Target, a DUF3303 domain-containing protein from Nitrososphaerota: MAQDSGYFLFSVTAVHSPESCPLNNNDSKQIFLHLDSKIKKNLKTFDIKRLVEFYVSVLEHQWTLIFEAKNAHDIEKLCIEIGMSKYNTIKIVPLNRFDIVIKKLRTEQKQALES

Starting minibinder, 94 residues: QNYTRIIWQDPETGRYHYTYATLPRRDENGNWVQTSVKYNPRTGLFEIKTYEWDSSGGSSSSSSARLRSKRIVPIEDIEDPELRRMAEEILRQQ

Predicted structure:
Amino acid sequence: MAQDSGYFLFSVTAVHSPESCPLNNNDSKQIFLHLDSKIKKNLKTFDIKRLVEFYVSVLEHQWTLIFEAKNAHDIEKLCIEIGMSKYNTIKIVPLNRFDIVIKKLRTEQKQALES
Amino acid sequence: QNYTRIIWQDPETGRYHYTYATLPRRDENGNWVQTSVKYNPRTGLFEIKTYEWDSSGGSSSSSSARLRSKRIVPIEDIEDPELRRMAEEILRQQ
């Protein structure tokens, strides 16, 4: 479901092998240590509105980020530029906020009953 | 797994796009290099890009990727077996 402002939320899931984990690979470690600053420096360059959330699953060797952006391709370009895709397989998918989706469904249900 | 990939979904069409890449490796000069393969279904051609990062013994991550080369070619012109396998995998997902 598209956002009214032309911006979407996207989840970015990055998964790496144990051999590529920042704990086991120094090049990956340096990428990880500078990731936040590189993202902040490059948001405007790639026309990305903001980084909403950034979580790490150490047990799954996985990073999860949420961006607000106009399209997924701009996020792909960012991932390549900052080195995030060097050691990670990445999946970028659009998200919808639950409260927005359920509100629309409730409104449509009410209107159908009243007609 | 001898490659990485970026999969992204177009929010308007729901279609998936795939970019496969070699694992990063060192070249003769010690620079990190990584080659990506992306398919354009509108043209039927593959975009092959090689990215480079300056060498530092693997400890420096401050450099940004620099595009070393870009080729846009049909699958029959992809002679490197590793890249050819990635291209074939992409076509199986179409």

The binder's first strand pairs with the target strand running from Thr89 to Pro94. Its side chains also reach a target helix bearing Glu76 and Ile80, and a loop from Ser85 to Asn88. All structures and binding effects here are computed predictions, not measurements. Each trial changes binder residues in the parent, the best design so far.

Arg5, in the first strand, rests against target Thr89, and loop residue Pro11 against target Phe8, Phe10 and Pro94. Does the Arg5→Tyr + Pro11→Ser variant hold onto the target as well as the parent?

Prediction: No, it holds on less well. Tyr5 keeps the strand pairing but loses a backbone hydrogen bond to Thr89, and Ser11 leaves both phenylalanines. Either loss could contribute.

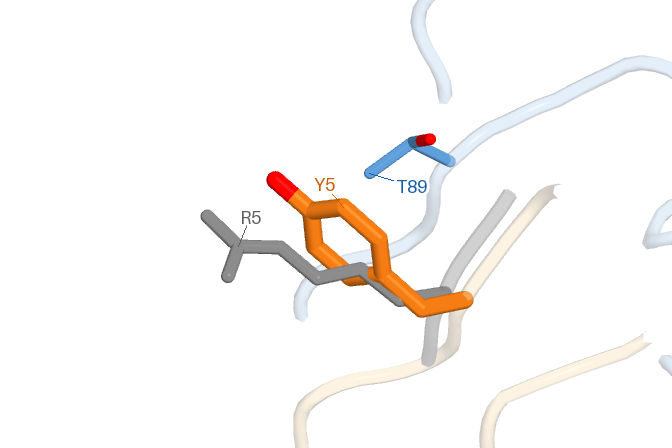
Arg5→Tyr beside Thr89, with the old side chain gray, the new one orange and the target blue. Here and below, any dashes link polar atoms that lie close in one sampled model; some don't hold up in repeat predictions, and the text doesn't count them.

Arg5 also makes backbone bonds to target Thr89 and Ile90, while Trp53, in the fifth strand, leans on target Lys86. Would you estimate that Arg5→Ala + Trp53→Phe strengthens, weakens or preserves binding?

Prediction: Preserves it, by this estimate, and the parent stays. Ala5 keeps both backbone bonds and Phe53 still meets Lys86, suggesting that neither larger side chain is essential.

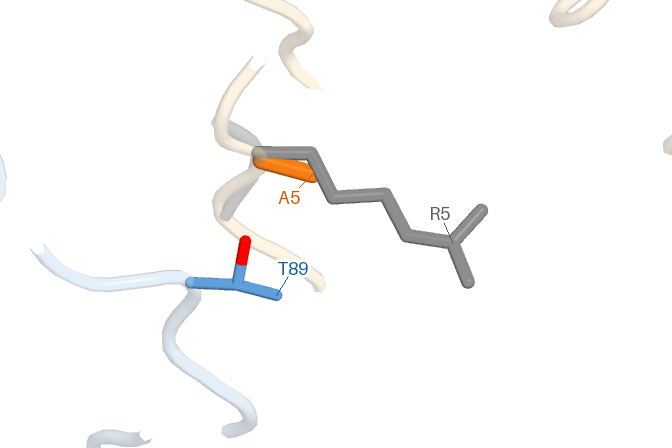
Arg5→Ala beside target Thr89.

Binder loop residue Gly58 only grazes target Asn26, whereas Trp53 covers Lys86. Does Trp53→Asn + Gly58→Tyr favour or disfavour binding?

Prediction: It disfavours binding. Asn53 hardly reaches Lys86, Tyr58 finds no lasting partner, and binder Trp32 and Tyr51 lose their packing. An aromatic ring at 53 may support this whole patch.

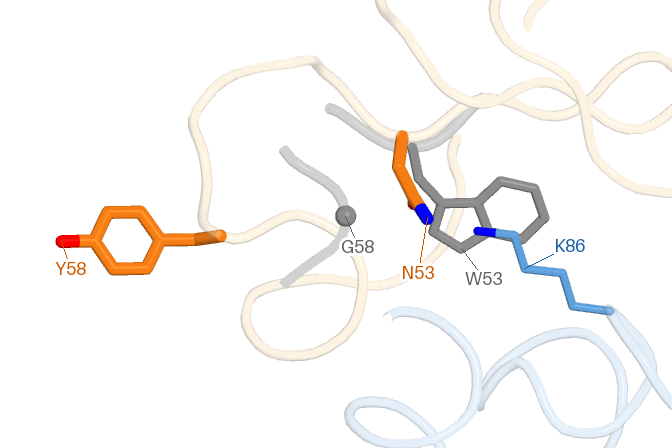
Trp53→Asn + Gly58→Tyr near target Lys86, with the parent laid onto the new pose.

In the binder's loops, Pro24 sits against target Lys86 and Tyr87, and Ser61 touches target Gln30, Ile31 and Lys38. Is the target held as well after Pro24→Asp + Ser61→Asn?

Prediction: No, far less well. No reliable bound arrangement emerges. Replacing proline's rigid, nonpolar ring with a charge may be costly, but Asn61 could also be responsible.

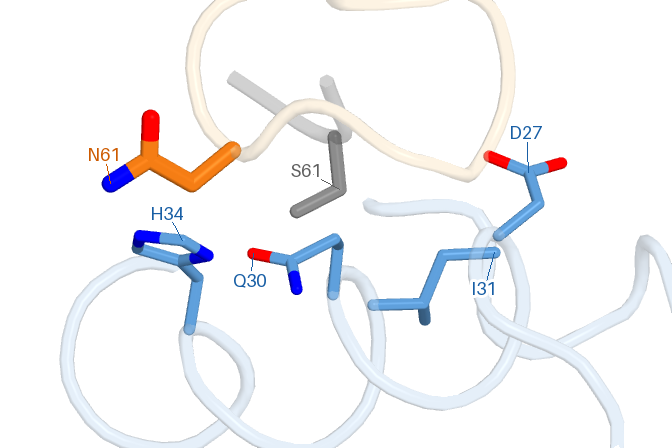
Ser61→Asn near target Asp27, Gln30, Ile31 and His34, with the variant laid onto the parent's pose.

Arg5 lies in the paired strand, against target Thr89. What is your estimate for Arg5→Gln alone: stronger, weaker or unchanged binding?

Prediction: Much weaker, by this estimate, with no dependable placement on the target. The contacts do not explain this, since alanine is tolerated here alongside Phe53.

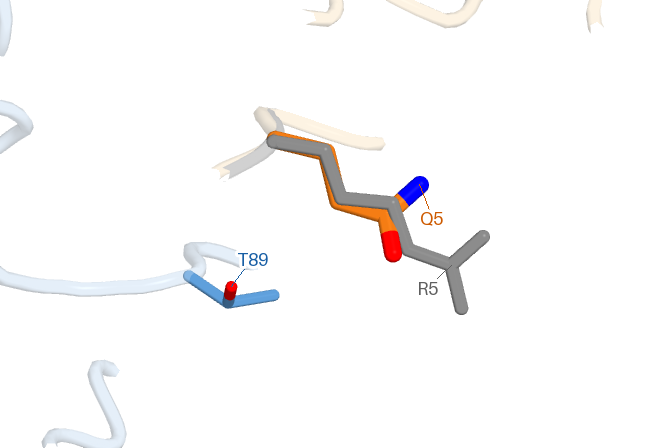
Arg5→Gln beside target Thr89.

Binder Thr19, in the second strand, hydrogen-bonds to target Glu76, and binder Lys38, in the fourth, forms a salt bridge with it. Is binding favoured or disfavoured by Thr19→His + Lys38→Leu?

Prediction: It is strongly disfavoured, and the complex becomes uncertain. Two polar partners of Glu76 are replaced at once, and the bulkier histidine may fit poorly, though the effects cannot be separated.

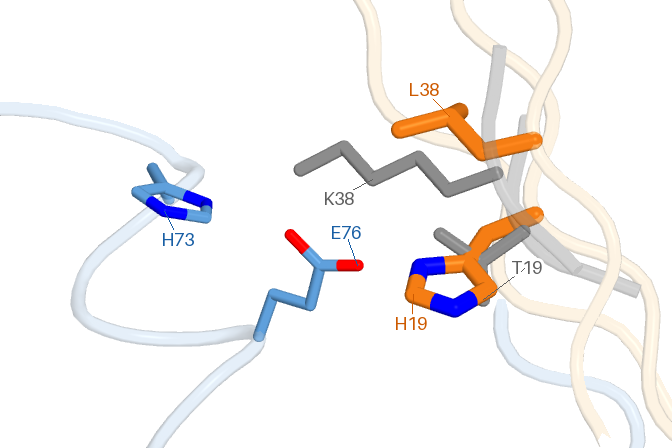
Thr19→His + Lys38→Leu near target His73 and Glu76.

Next to Arg5 and its contact with Thr89, binder Ile6 nestles among target Glu76, Ile80, Ser85 and Ile90. Does Arg5→Val + Ile6→Leu keep the parent's hold?

Prediction: No, the hold is weaker. Val5 retains the backbone bonds, but Leu6 loses Ile80 and Ser85. Isoleucine's branching close to the backbone probably fills this hollow better.

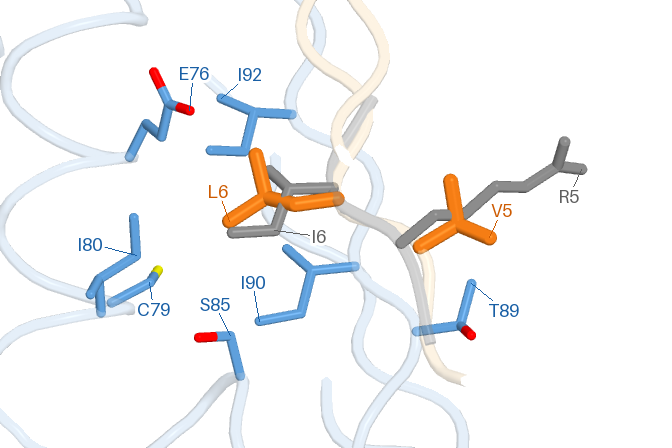
Arg5→Val + Ile6→Leu among target Glu76, Ile80, Ser85, Thr89 and Ile90.

Along from Ile6 and its hollow, binder Gln9 pairs with the backbone of target Ile92 and touches Val93 and Pro94. Should Ile6→Thr + Gln9→Tyr strengthen, weaken or preserve binding?

Prediction: Weaken it greatly, by this estimate, leaving no trustworthy pose. Threonine is branched but smaller and polar, so it may underfill a largely greasy site. Tyr9's share is unknown.

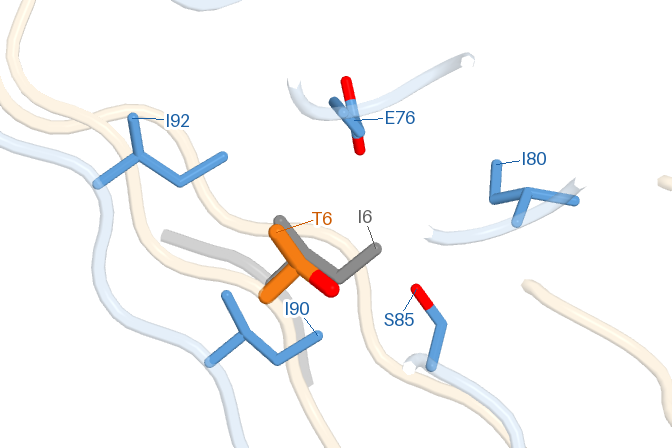
Ile6→Thr among target Glu76, Ile80, Ser85, Ile90 and Ile92.

Thr4, in the first strand, touches target Tyr87 and Asn88, and loop residue Ser62 brushes target Lys38. How does Thr4→Pro + Ser62→His bear on binding?

Prediction: It strongly disfavours binding, and no convincing complex forms. Proline lacks a backbone NH and bends strands, so it may disturb the adjacent pairing, although His62 is not tested separately.

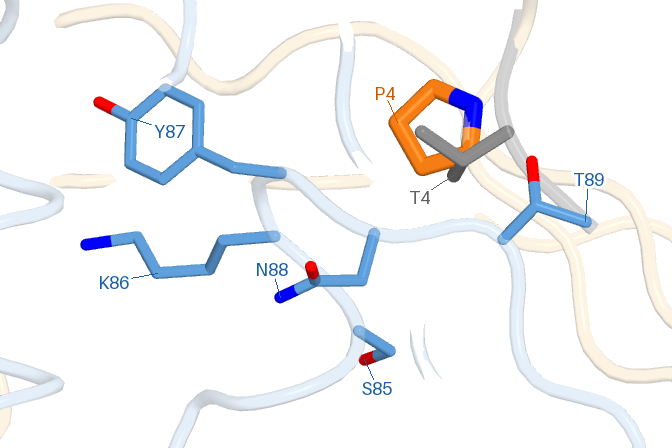
Thr4→Pro beside the target stretch from Ser85 to Thr89.

Ala21, in the second strand, has no lasting target contact, while Arg5 lies on Thr89. Does the Arg5→Ala + Ala21→Leu variant hold on as well as before?

Prediction: Yes, and far better, so it becomes the parent. Leu21 reaches target Ile80 and Ser85, and binder Gln34, Lys38 and Trp53 form new hydrogen bonds to target Ser85, His73 and Glu81, respectively. Filling space beside Ile80 is the likeliest reason, as Ala5 brought no gain earlier, but Leu21 is never tried alone.

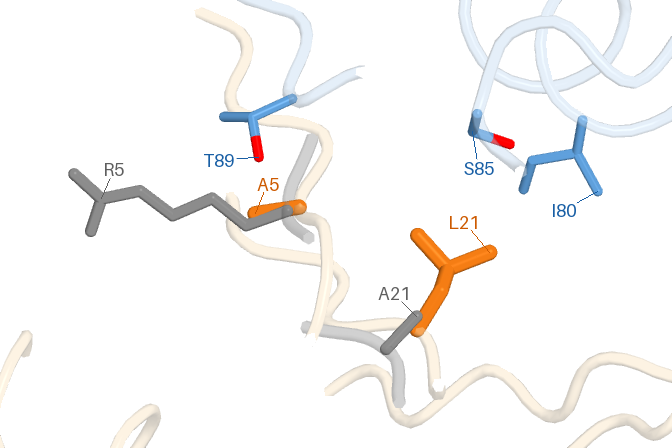
Arg5→Ala + Ala21→Leu near target Ile80, Ser85 and Thr89.

Ala5 now bonds through its backbone to target Thr89 and Ile90, and loop residue Ser59 skims target Gln30. What is your best estimate of binding with Ala5→Val + Ser59→Arg?

Prediction: It is preserved, and the parent stays. Val5 makes the same bonds and Arg59 has no steady partner, so neither side chain appears to add much.

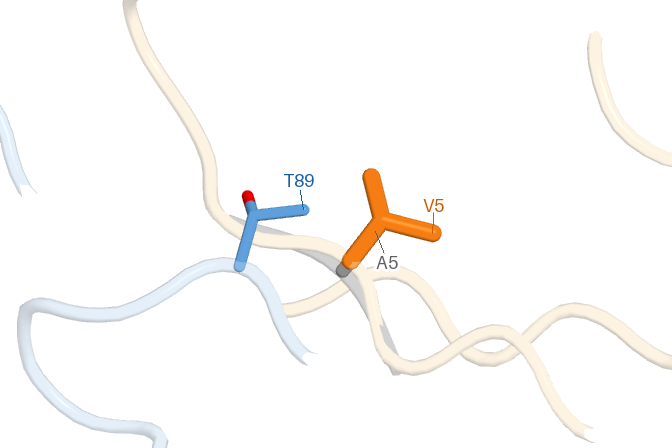
Ala5→Val beside target Thr89.

Gln9 meets target Ile92, Val93 and Pro94, while loop residue Ser60 lightly touches target Gln30 and Lys38. Does Gln9→Lys + Ser60→Ala favour or disfavour binding?

Prediction: It disfavours binding heavily, with no well-defined pose. A positive charge may suit the nonpolar Val93 and Pro94 poorly, but Ala60 cannot be ruled out.

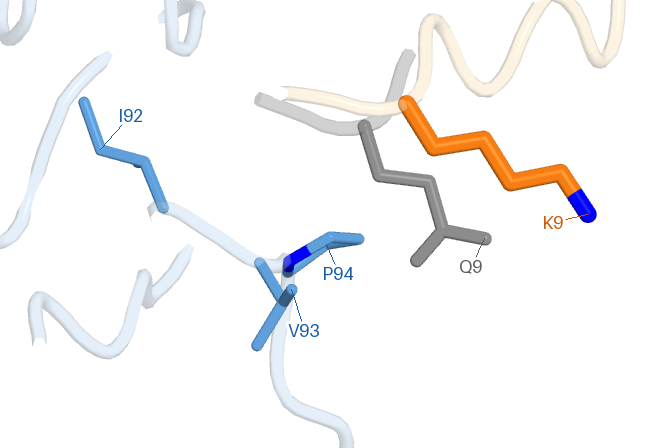
Gln9→Lys near target Ile92, Val93 and Pro94, with the variant laid onto the parent's pose.

Binder Lys38 hydrogen-bonds to target His73 and makes a salt bridge with Glu76. Does the Lys38→Glu variant still hold onto the target as well?

Prediction: Yes, and even better, making it the new parent. Glu38 puts a like charge near Glu76, which would normally repel. Binder Gln1 gains a hydrogen bond to target Thr89, but the contacts do not really explain the improvement. The salt bridge appears dispensable.

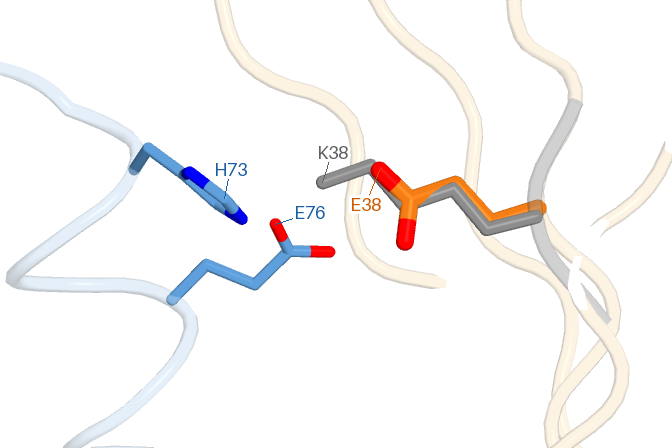
Lys38→Glu near target His73 and Glu76.

In the fourth strand, Trp32 hydrogen-bonds to target Asp27 and Gln34 to the backbone of target Ser85, and both press on Lys86. Would Trp32→Glu + Gln34→Pro strengthen, weaken or preserve binding?

Prediction: Weaken it sharply, by this estimate. Neither new residue keeps a steady contact, the binder shifts, and Ala5 loses its bond to Thr89. Glutamate may be repelled by Asp27, and proline probably distorts the strand.

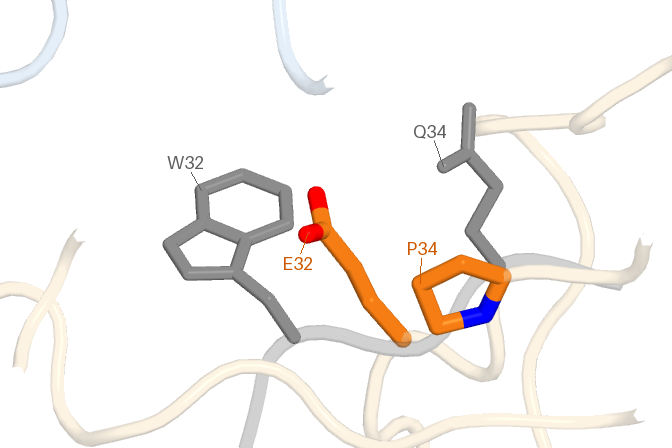
Trp32→Glu + Gln34→Pro, with the parent laid onto the new pose and no target residue near enough to draw.

Gln9 pairs with target Ile92 and lies across Val93 and Pro94. Does Gln9→Thr alone favour or disfavour binding?

Prediction: It does neither, and the parent stays. Thr9 only brushes Ile92, and binder Pro11 loses its contacts. New hydrogen bonds, from binder Tyr16 to target Lys91 and binder Glu38 to target His73, may compensate.

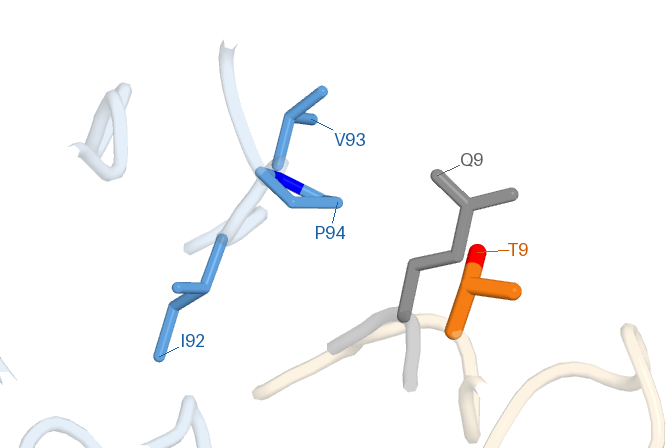
Gln9→Thr near target Ile92, Val93 and Pro94.

In the serine-rich loop, Ser60 just reaches target Lys38 and Ser64 rests on target Glu81. Does Ser60→Asp + Ser64→Arg hold the target as well as the parent does?

Prediction: Yes, and better still, so both changes are kept. Arg64 forms a salt bridge with Glu81, hydrogen-bonds to target Asn42 and lies against Phe46, while Asp60 remains marginal. Arginine's reach and charge probably account for the gain, though it is not tested alone.

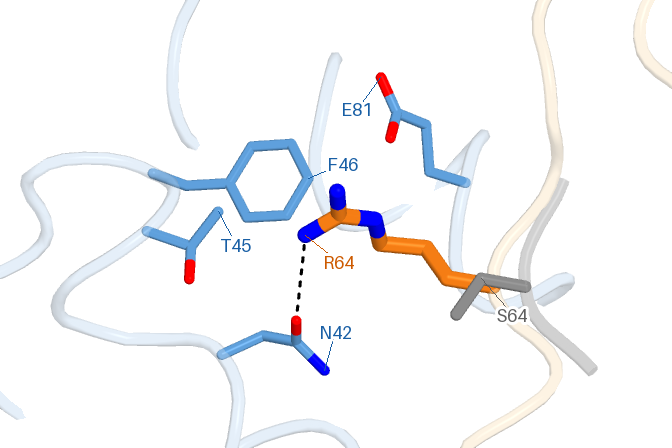
Ser64→Arg among target Asn42, Thr45, Phe46 and Glu81.

The best design overall carries Arg5→Ala + Ala21→Leu + Lys38→Glu + Ser60→Asp + Ser64→Arg. It has a confidently modelled interface and is predicted to bind far better than the start.

Its sequence: QNYTAIIWQDPETGRYHYTYLTLPRRDENGNWVQTSVEYNPRTGLFEIKTYEWDSSGGSDSSSRARLRSKRIVPIEDIEDPELRRMAEEILRQQ

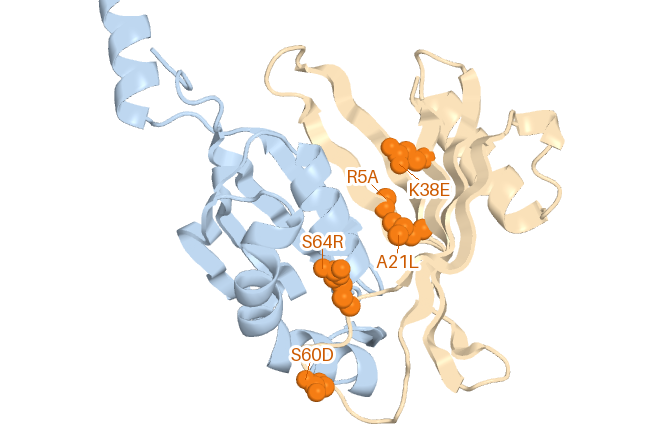
The whole final complex, with the target pale blue, the binder pale orange and the changed side chains as orange spheres.

What does this target want from a binder?

The predictions favour a strand, binder positions 5 to 9, paired with target Thr89 to Ile92, with alanine or valine sufficing at 5. They favour nonpolar bulk around target Ile80, from isoleucine at 6 and leucine at 21, and aromatic rings at 32 and 53 against target Lys86. Binder Trp8 and Thr19 supply hydrogen bonds to target Glu76, yet glutamate is preferred to lysine at 38. At 64, a long, positive side chain appears to suit target Glu81.

The predictions argue against glutamine at 5. With less certainty, because these changes came in pairs, they also discourage proline in the contacting strands, leucine or threonine at 6, tyrosine or lysine at 9, and polar replacements for Pro24, Trp32 or Trp53.